A phenylalanine in a loop of the target, a phage protein, lay against two helices of an 84-residue minibinder. No experiments informed this work: all structures and binding effects were computational predictions.

Target sequence: MELILKDVTFTGDILNQIRIAVKNERTTVKELIAARVESEVKAYNNKLPEYFNGLIQPTNAEKTLNGFKLKDRKKKIDVEKQVLIAWDAFYKNGYFILIDDQQAEDLEQEVLVSKTTEISFVKLTQLVGG

Starting binder sequence: SGLQNTPKVQALFARADELLGEIKALLEEKEAAAPTRKVKHEWNSYNFLAKTVRYMKKEPQYYSEAMLEAAVALLQEVLAQLKQ

Computed backbone of the complex, before any changes:
């Protein structure tokens, strides 16, 4: 099934929408993050555009107004490494996730998703990385 | 690396706490007037920012002075937007 994920500001303004495929209606916060990151990294690696506009800054990248710019633009982002970075950033309060307006508490939290489930990411990217 | 217990860091934390207090007061007023879905989102953001500031105090080794400055700047921006 397909889920729509939103990126929103702290005051609720919608910045972006992303569609991901989910294998099962019963999932976890950890799996949702992984699915989103896998999708955006695979799309980046397929075309290698100038900017990566994903959830979390990759290693060896700089943050710009147009997104994350990798120092070695010809190299692909390591999907597994990027997923680990995103999980670590969740633990360090680099962003939070709303599932039907309820804040996700931890990575192992079970989530029952449907076509009407609303999922939002609220990013604190300047507090993550370093 | 990590937050040092300097006068500058102490002042940044004091400023963050002050901003959180002002934001909380405004959200209480907005909620009393109209408990909308947007106000609920703003409360979620407040709770998360307050939690983040507490973590910076509790686990300073994981954060930098630049991160604390960014958090204060973010709090200032949120307060400004709530006053509009």
């Amino acid at each position: 099934m397909e889920l729509i994920l939103k990126d929103v500001t702290f005051t609720g303004d919608i910045l972006n929408q992303i569609r991901i495929a989910v294998k099962n209606e019963r999932t976890t916060v950890k799996e949702l993050i992984a699915a989103r990151v896998e999708s955006e990294v695979k799309a980046y690696n397929n075309k290698l555009p100038e900017y990566f506009n994903g959830l979390i800054q990759p290693t060896n990248a700089e943050k710009t107004l147009n997104g994350f710019k990798l120092k070695d633009r010809k190299k692909k982002i390591d999907v597994e490494k990027q997923v680990l970075i995103a999980w670590d950033a969740f633990y360090k309060n680099g962003y939070f996730i709303l599932i039907d307006d309820q804040q996700a508490e931890d990575l192992e939290q079970e989530v029952l998703v449907s076509k009407t489930t609303e999922i939002s990411f609220v990013k604190l990217t300047q507090l993550v990385g370093g | 690396s990590g937050l040092q217990n300097t006068p500058k860091v102490q002042a940044l934390f004091a400023r963050a706490d002050e901003l959180l207090g002002e934001i909380k007061a405004l959200l209480e007023e907005k909620e009393a007037a109209a408990p909308t879905r947007k106000v609920k989102h703003e409360w979620n953001s407040y709770n998360f920012l307050a939690k983040t500031v507490r973590y910076m105090k509790k686990e300073p080794q994981y954060y930098s002075e630049a991160m604390l400055e960014a958090a204060v700047a973010l709090l200032q921006e949120v307060l400004a937007q709530l006053k509009q």

That phenylalanine, target F10, was met by S45 and L49 from binder helix 2 and by L74 and V78 from helix 3. Helix 2 also hydrogen-bonded to the target backbone from T9 to G12, covered a patch around target Y95, F96 and L98, and reached the target's acidic D101 and E118. All swaps were made in the binder, each mutant being built on the best design so far and compared with it.

H41W+N44M changed two polar residues of helix 2. H41 had rested against target V8, T11 and G12 and hydrogen-bonded to the backbone of T9, F10 and G12. N44 had touched target L98, with hydrogen bonds to the D101 backbone and, through its own backbone, to Q103. Predicted binding under the pair was impaired. The mutant could not be placed reliably on the target. Larger, greasier side chains may have disrupted the hydrogen bonding, though neither swap could be blamed alone.

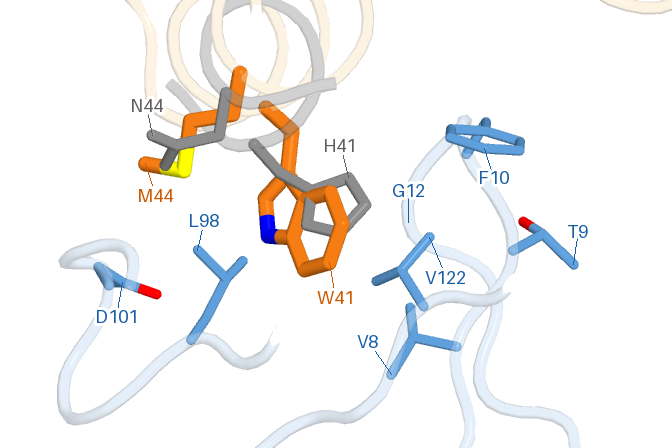
H41W+N44M near target V8, T9, F10, G12, L98, D101 and V122, with old side chains gray, new ones orange and target residues blue. Each close-up shows one of several predicted models, with close polar atoms joined by dashes; the description keeps to bonds found in a majority of the models.

N44G removed the side chain that had lain on target L98 and bonded to the D101 backbone. In its presence, modelled binding appeared greatly diminished. Again no dependable binding geometry emerged. Glycine leaves a gap and gives the backbone extra freedom, so it may have loosened helix 2 in the middle of the binding face.

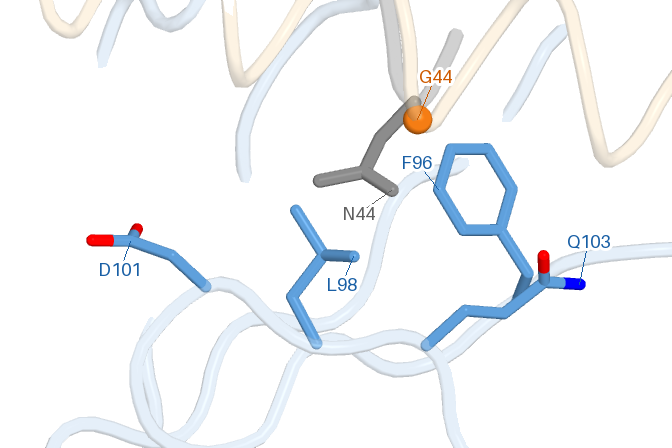
N44G with target F96, L98, D101 and Q103.

Q81M replaced a helix 3 glutamine that both touched and hydrogen-bonded to target T11. Binding was expected to stay level with the best design so far, still the starting sequence. Methionine kept the T11 contact without the hydrogen bond, and binder H41 lost its contact with target V8. The bond was probably worth little, as is common where water can substitute.

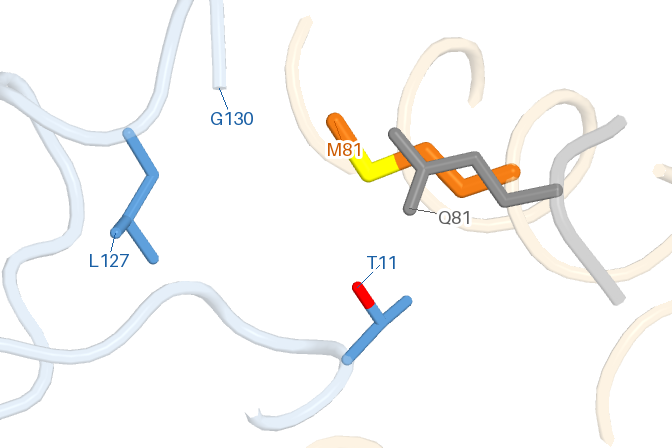
Q81M with target T11, L127 and G130.

Q81E turned the same partner of target T11 into an acid. Introduced into the binder, it left the predicted affinity conserved. Glutamate, nearly identical to glutamine in shape, retained both the packing and the hydrogen bond. The position seemed indifferent to the added charge, and Q81 stayed.

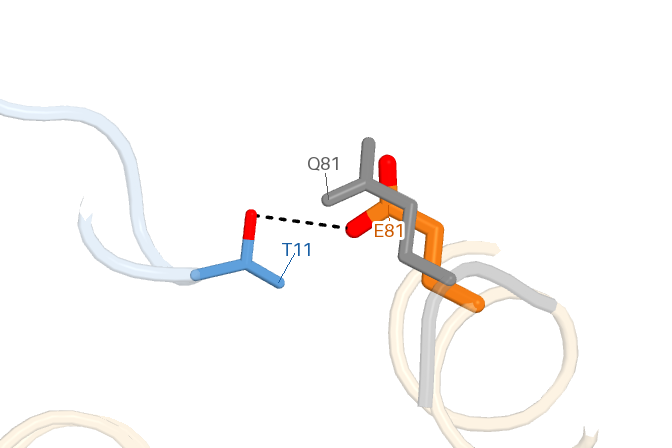
Q81E with target T11.

M56F put an aromatic ring on helix 2 where methionine had only grazed target L127. Computed binding under this swap was preserved. The phenylalanine found no lasting contact with the target, which suggested that it sat too far out for extra hydrophobic surface to matter. It was not kept.

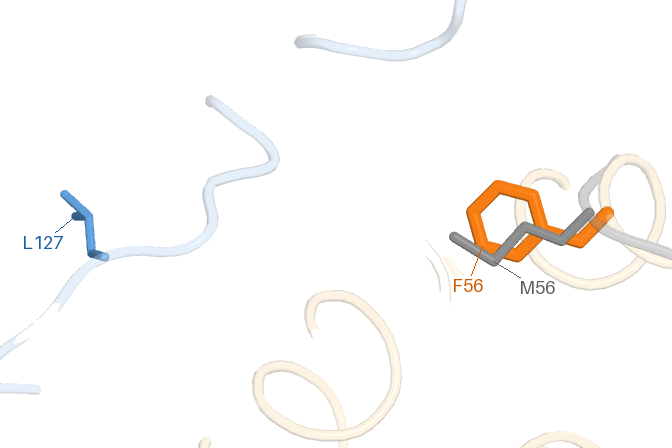
M56F with target L127.

T52Q lengthened a helix 2 residue that had been in marginal contact with target N93 and L127. With glutamine present, predicted binding appeared unaffected. The new side chain lay against target N93 and hydrogen-bonded to its backbone. The cost of ordering a flexible amide and stripping its water may have cancelled that gain, and T52 remained.

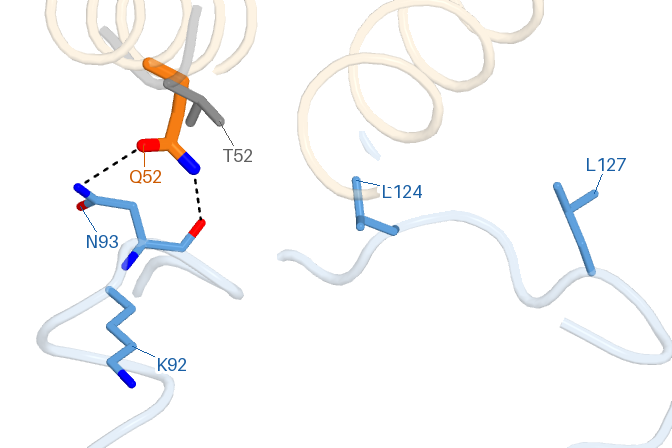
T52Q with target K92, N93, L124 and L127.

E42L+A71V altered both contacting helices. E42, on helix 2, had brushed target F10 and T11, while A71, on helix 3, had just reached target L127. For this mutant, binding was expected to increase greatly, and it became the best design so far. L42 settled against target T11, whereas V71 had no consistent target contact. Binder V78 eased off target F10, and binder Q81 lost its hydrogen bond to target T11. Replacing a charge with leucine beside F10 plausibly made that surface easier to bury, but the swaps were never separated, and valine may have helped through packing within the binder.

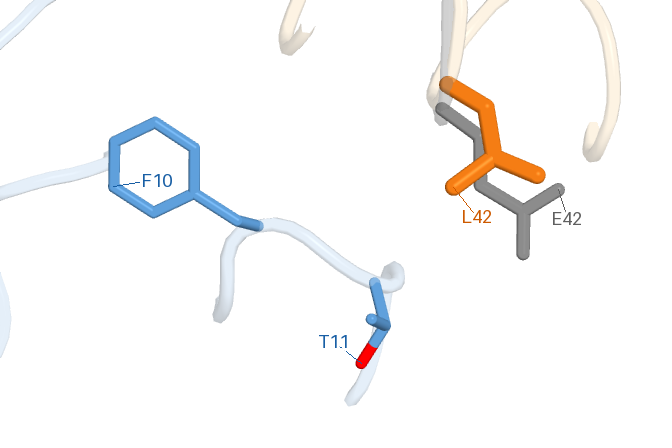
E42L with target F10 and T11.

R37K exchanged one base for another on helix 2, where arginine had formed salt bridges with target D101 and E118. The swap gave a computed affinity that was conserved. Lysine paired with the same acids, so positive charge probably mattered more than the shape of the group carrying it. R37 was retained.

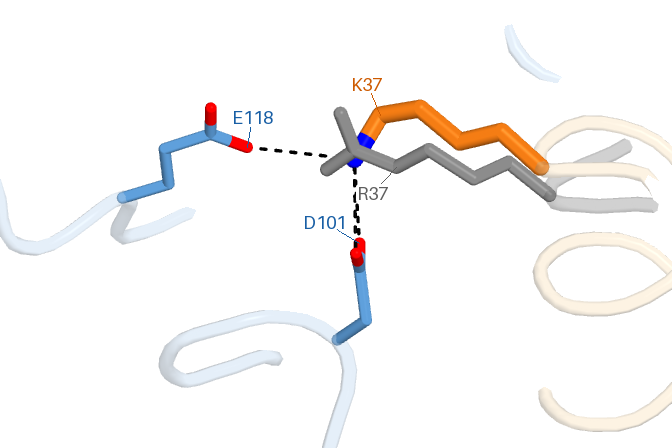
R37K with target D101 and E118.

L49I moved the branch point of a helix 2 side chain that leaned on target F10. Predicted binding under L49I was impaired. Isoleucine still touched F10, so the contacts did not explain the loss. Branching next to the backbone may have suited the helix, or the fit against the ring, less well.

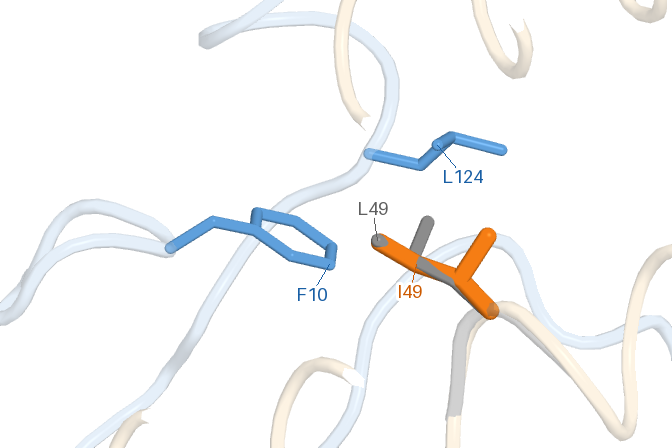
L49I with target F10 and L124.

K51L removed a charge from helix 2 at a residue that scarcely reached target N93. In its presence, modelled binding appeared unchanged. Leucine made the same faint contact, presumably burying too little surface to benefit from being hydrophobic. The lysine stayed.

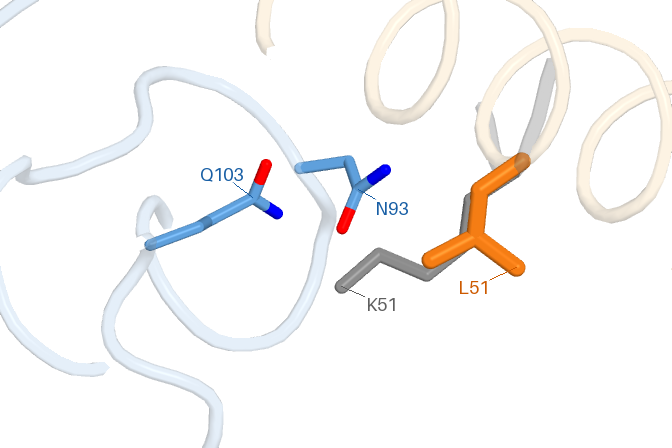
K51L with target N93 and Q103.

S45N enlarged the helix 2 serine that sat against target F10 and hydrogen-bonded to its backbone. Binding was expected to fall far below that of the best design so far. Asparagine kept both interactions, but binder K38 lost its bond to the target T11 backbone, and binder H41 lost its bond to the target T9 backbone and its packing against G12. Farther along, binder K51, Y55 and V71 gained contact with target N93, K92 and L124, respectively. The larger side chain had probably wedged helix 2 away from the loop, tipping the binder toward contacts that did not compensate.

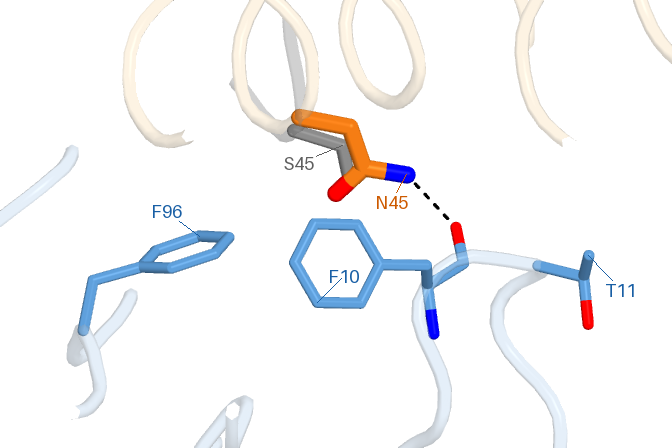
S45N with target F10, T11 and F96.

K40S+F48A shortened two helix 2 residues. K40 had lain along target D101, and F48 had nestled among target F10, N93, Y95 and F96. Together the swaps gave a severely compromised predicted affinity. S40 made no stable contact, and A48 reached only target F96. The backbone of binder N44 lost its bond to target Q103, while binder T52 gained contact with target N93. Emptying the aromatic patch seemed the likelier cause, although the share due to K40S was unknown.

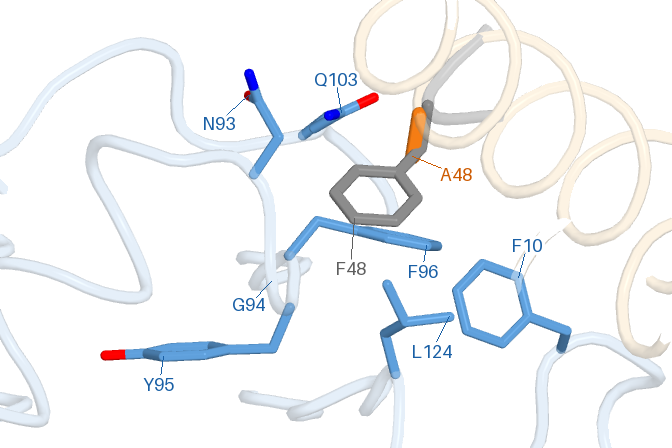
F48A with target F10, N93, G94, Y95, F96, Q103 and L124.

Y62L changed a binder loop residue that had no persistent contact with the target. Computed binding under this swap was improved, and it joined E42L+A71V in the best design so far. Leucine did not engage the target either, leaving the gain unexplained by contacts. An effect on the loop between helices 2 and 3 was one possibility.

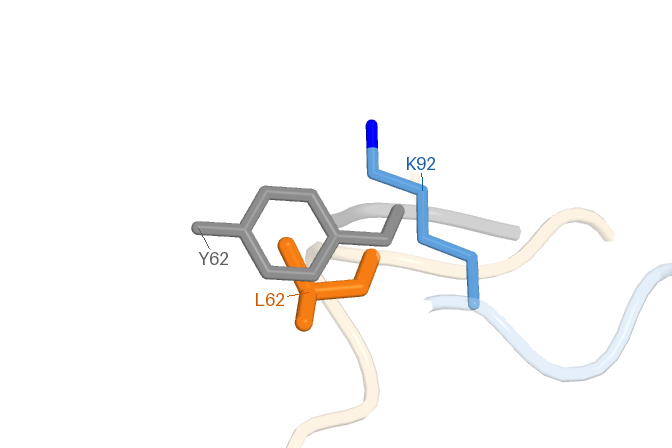
Y62L with target K92.

L74A trimmed a helix 3 leucine that had pressed against target F10 and L124. With alanine in place, predicted binding appeared enhanced, and the swap was carried forward. A74 still touched F10. Binder H41 gained a hydrogen bond to the target F10 backbone, and binder Y63 and A70 came against target K92 and L124, respectively. The leucine may have acted as a spacer, its removal letting the surrounding surfaces settle closer.

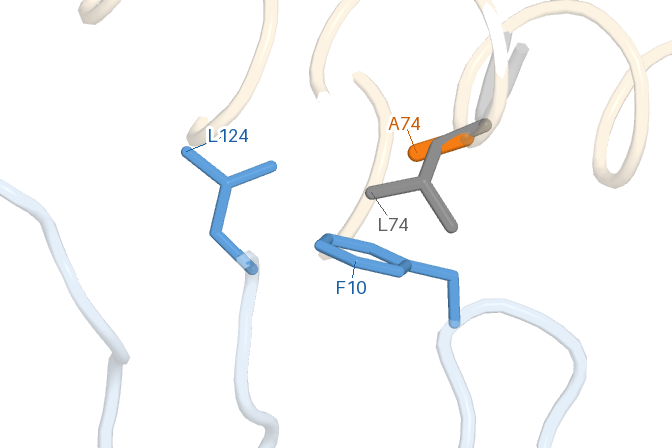
L74A with target F10 and L124.

V78I added a carbon to a helix 3 residue that by then only skimmed target F10 and T11. Binding of this mutant was expected to match the best design so far. Isoleucine reached far enough to rest on F10, but the added contact was apparently too minor to matter, and V78 was kept.

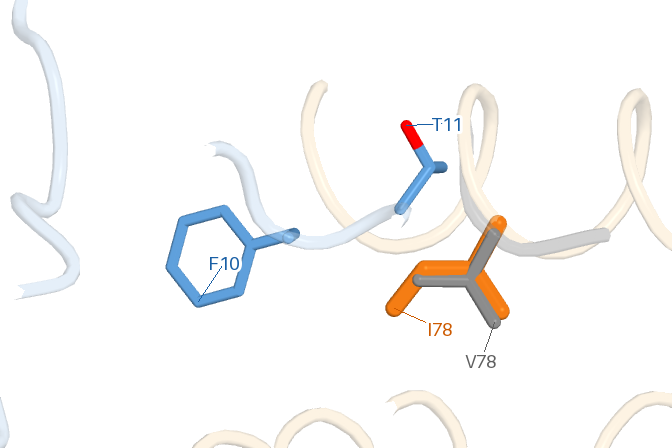
V78I with target F10 and T11.

F48L put an aliphatic side chain in place of the helix 2 ring that met target F10, N93, Y95 and F96. On its own, this swap gave a modelled affinity that was badly compromised. Leucine kept target F10 and F96 but traded N93 and Y95 for L98 and Q103. Binder R37 lost its salt bridge to target D101, and binder N44 left target L98 and bonded to the D101 side chain instead of its backbone. New links from binder K51 to target E105 and from binder Y63 to target N93 did not make up the difference. Hydrophobicity alone seemed insufficient, and the broad, flat ring probably also kept its neighbours aligned.

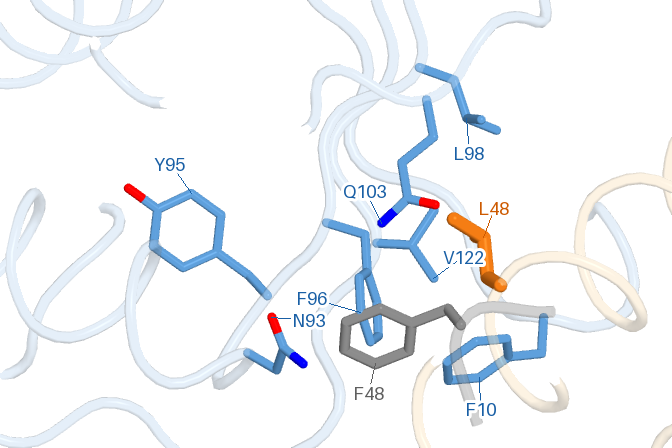
F48L with target F10, N93, Y95, F96, L98, Q103 and V122.

N44S shortened the helix 2 asparagine that contacted target L98, D101 and Q103. Predicted binding under N44S was preserved. Serine made only glancing contact with those residues and target F96, so the asparagine's hydrogen bonds appeared dispensable. This supported the idea that glycine had suffered from flexibility or from having no side chain at all. N44 remained.

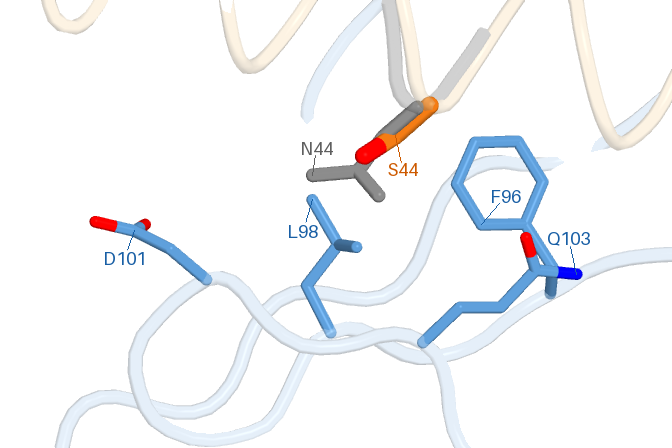
N44S with target F96, L98, D101 and Q103.

F48S+A70T placed a hydroxyl on each contacting helix. F48 had spanned target F10, N93, Y95 and F96, and A70 had touched target L124. In the presence of both swaps, computed binding appeared sharply diminished. S48 retained only target F96, while T70 met target L124 and T125. Hydrogen bonds from the binder N44 backbone to target Q103 and from binder T52 to target N93 disappeared. The result fitted the other removals of the ring, although A70T could also have contributed.

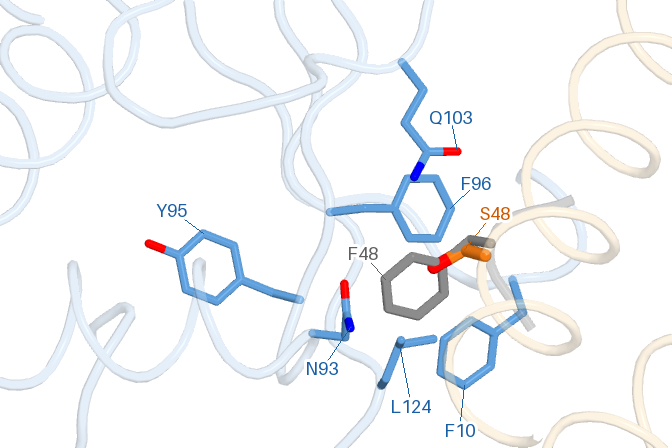
F48S with target F10, N93, Y95, F96, Q103 and L124.

N44R+A74E introduced long, charged side chains where N44 had engaged target L98, D101 and Q103 and A74 had sat against target F10. Binding was expected to decrease steeply relative to the best design so far. The binder shifted on the target, leaving R44 just within reach of target G12 and E74 grazing target L124 and T125, while binder K40 came off target D101. Arginine may have been too large for its space, or glutamate too costly to bury beside F10, and the pair did not distinguish these explanations.

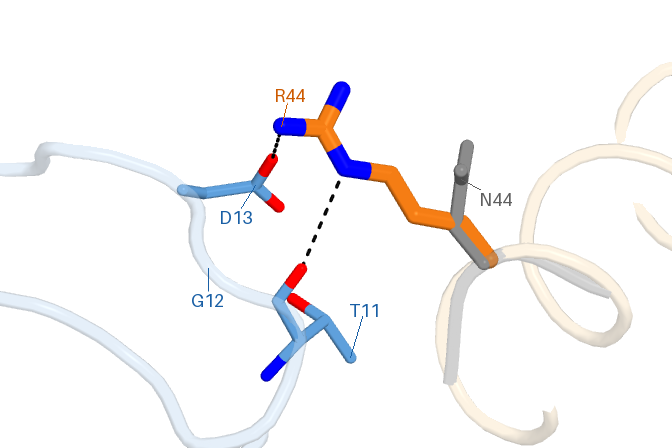
N44R with target T11, G12 and D13, the old binder laid onto the new pose.

The best design overall carried E42L+Y62L+A71V+L74A. It was predicted to bind far better than the starting design, and its interface was modelled with confidence.

Final binder sequence: SGLQNTPKVQALFARADELLGEIKALLEEKEAAAPTRKVKHLWNSYNFLAKTVRYMKKEPQLYSEAMLEAVVAALQEVLAQLKQ

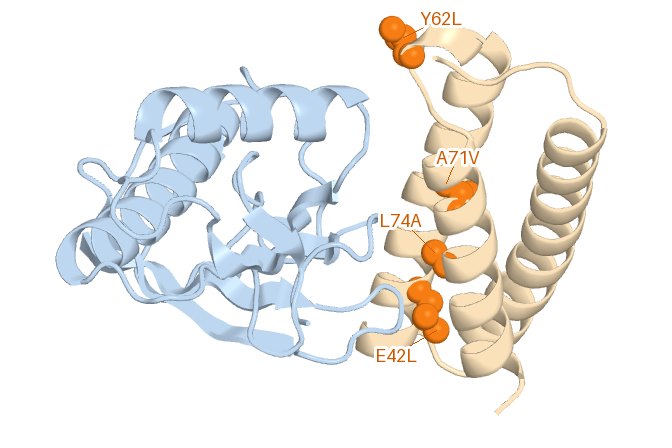
The whole final complex, with the target pale blue, the binder pale orange and side chains that differ from the start as orange spheres.

The predictions favored a binder whose helix 2 lay close along the target's F10 loop and set an aromatic ring, F48, among target F10, N93, Y95 and F96. Beside it they preferred a small serine at binder position 45 and leucine over isoleucine at 49. Binder K38 and H41 hydrogen-bonded to the loop's backbone, though neither was varied alone. Either arginine or lysine at 37 served target D101 and E118, and either asparagine or serine suited 44. The favored changes were leucine at 42 together with valine at 71, leucine at loop position 62, and a small alanine at 74 facing target F10. Binder positions 51, 52, 56, 78 and 81 tolerated the swaps tried without benefit, even where contacts were added. The predictions argued against removing the ring at 48, enlarging 45 or placing glycine at 44 and, on the evidence of paired swaps only, against bulky residues at 41 and 44 or a charge at 74.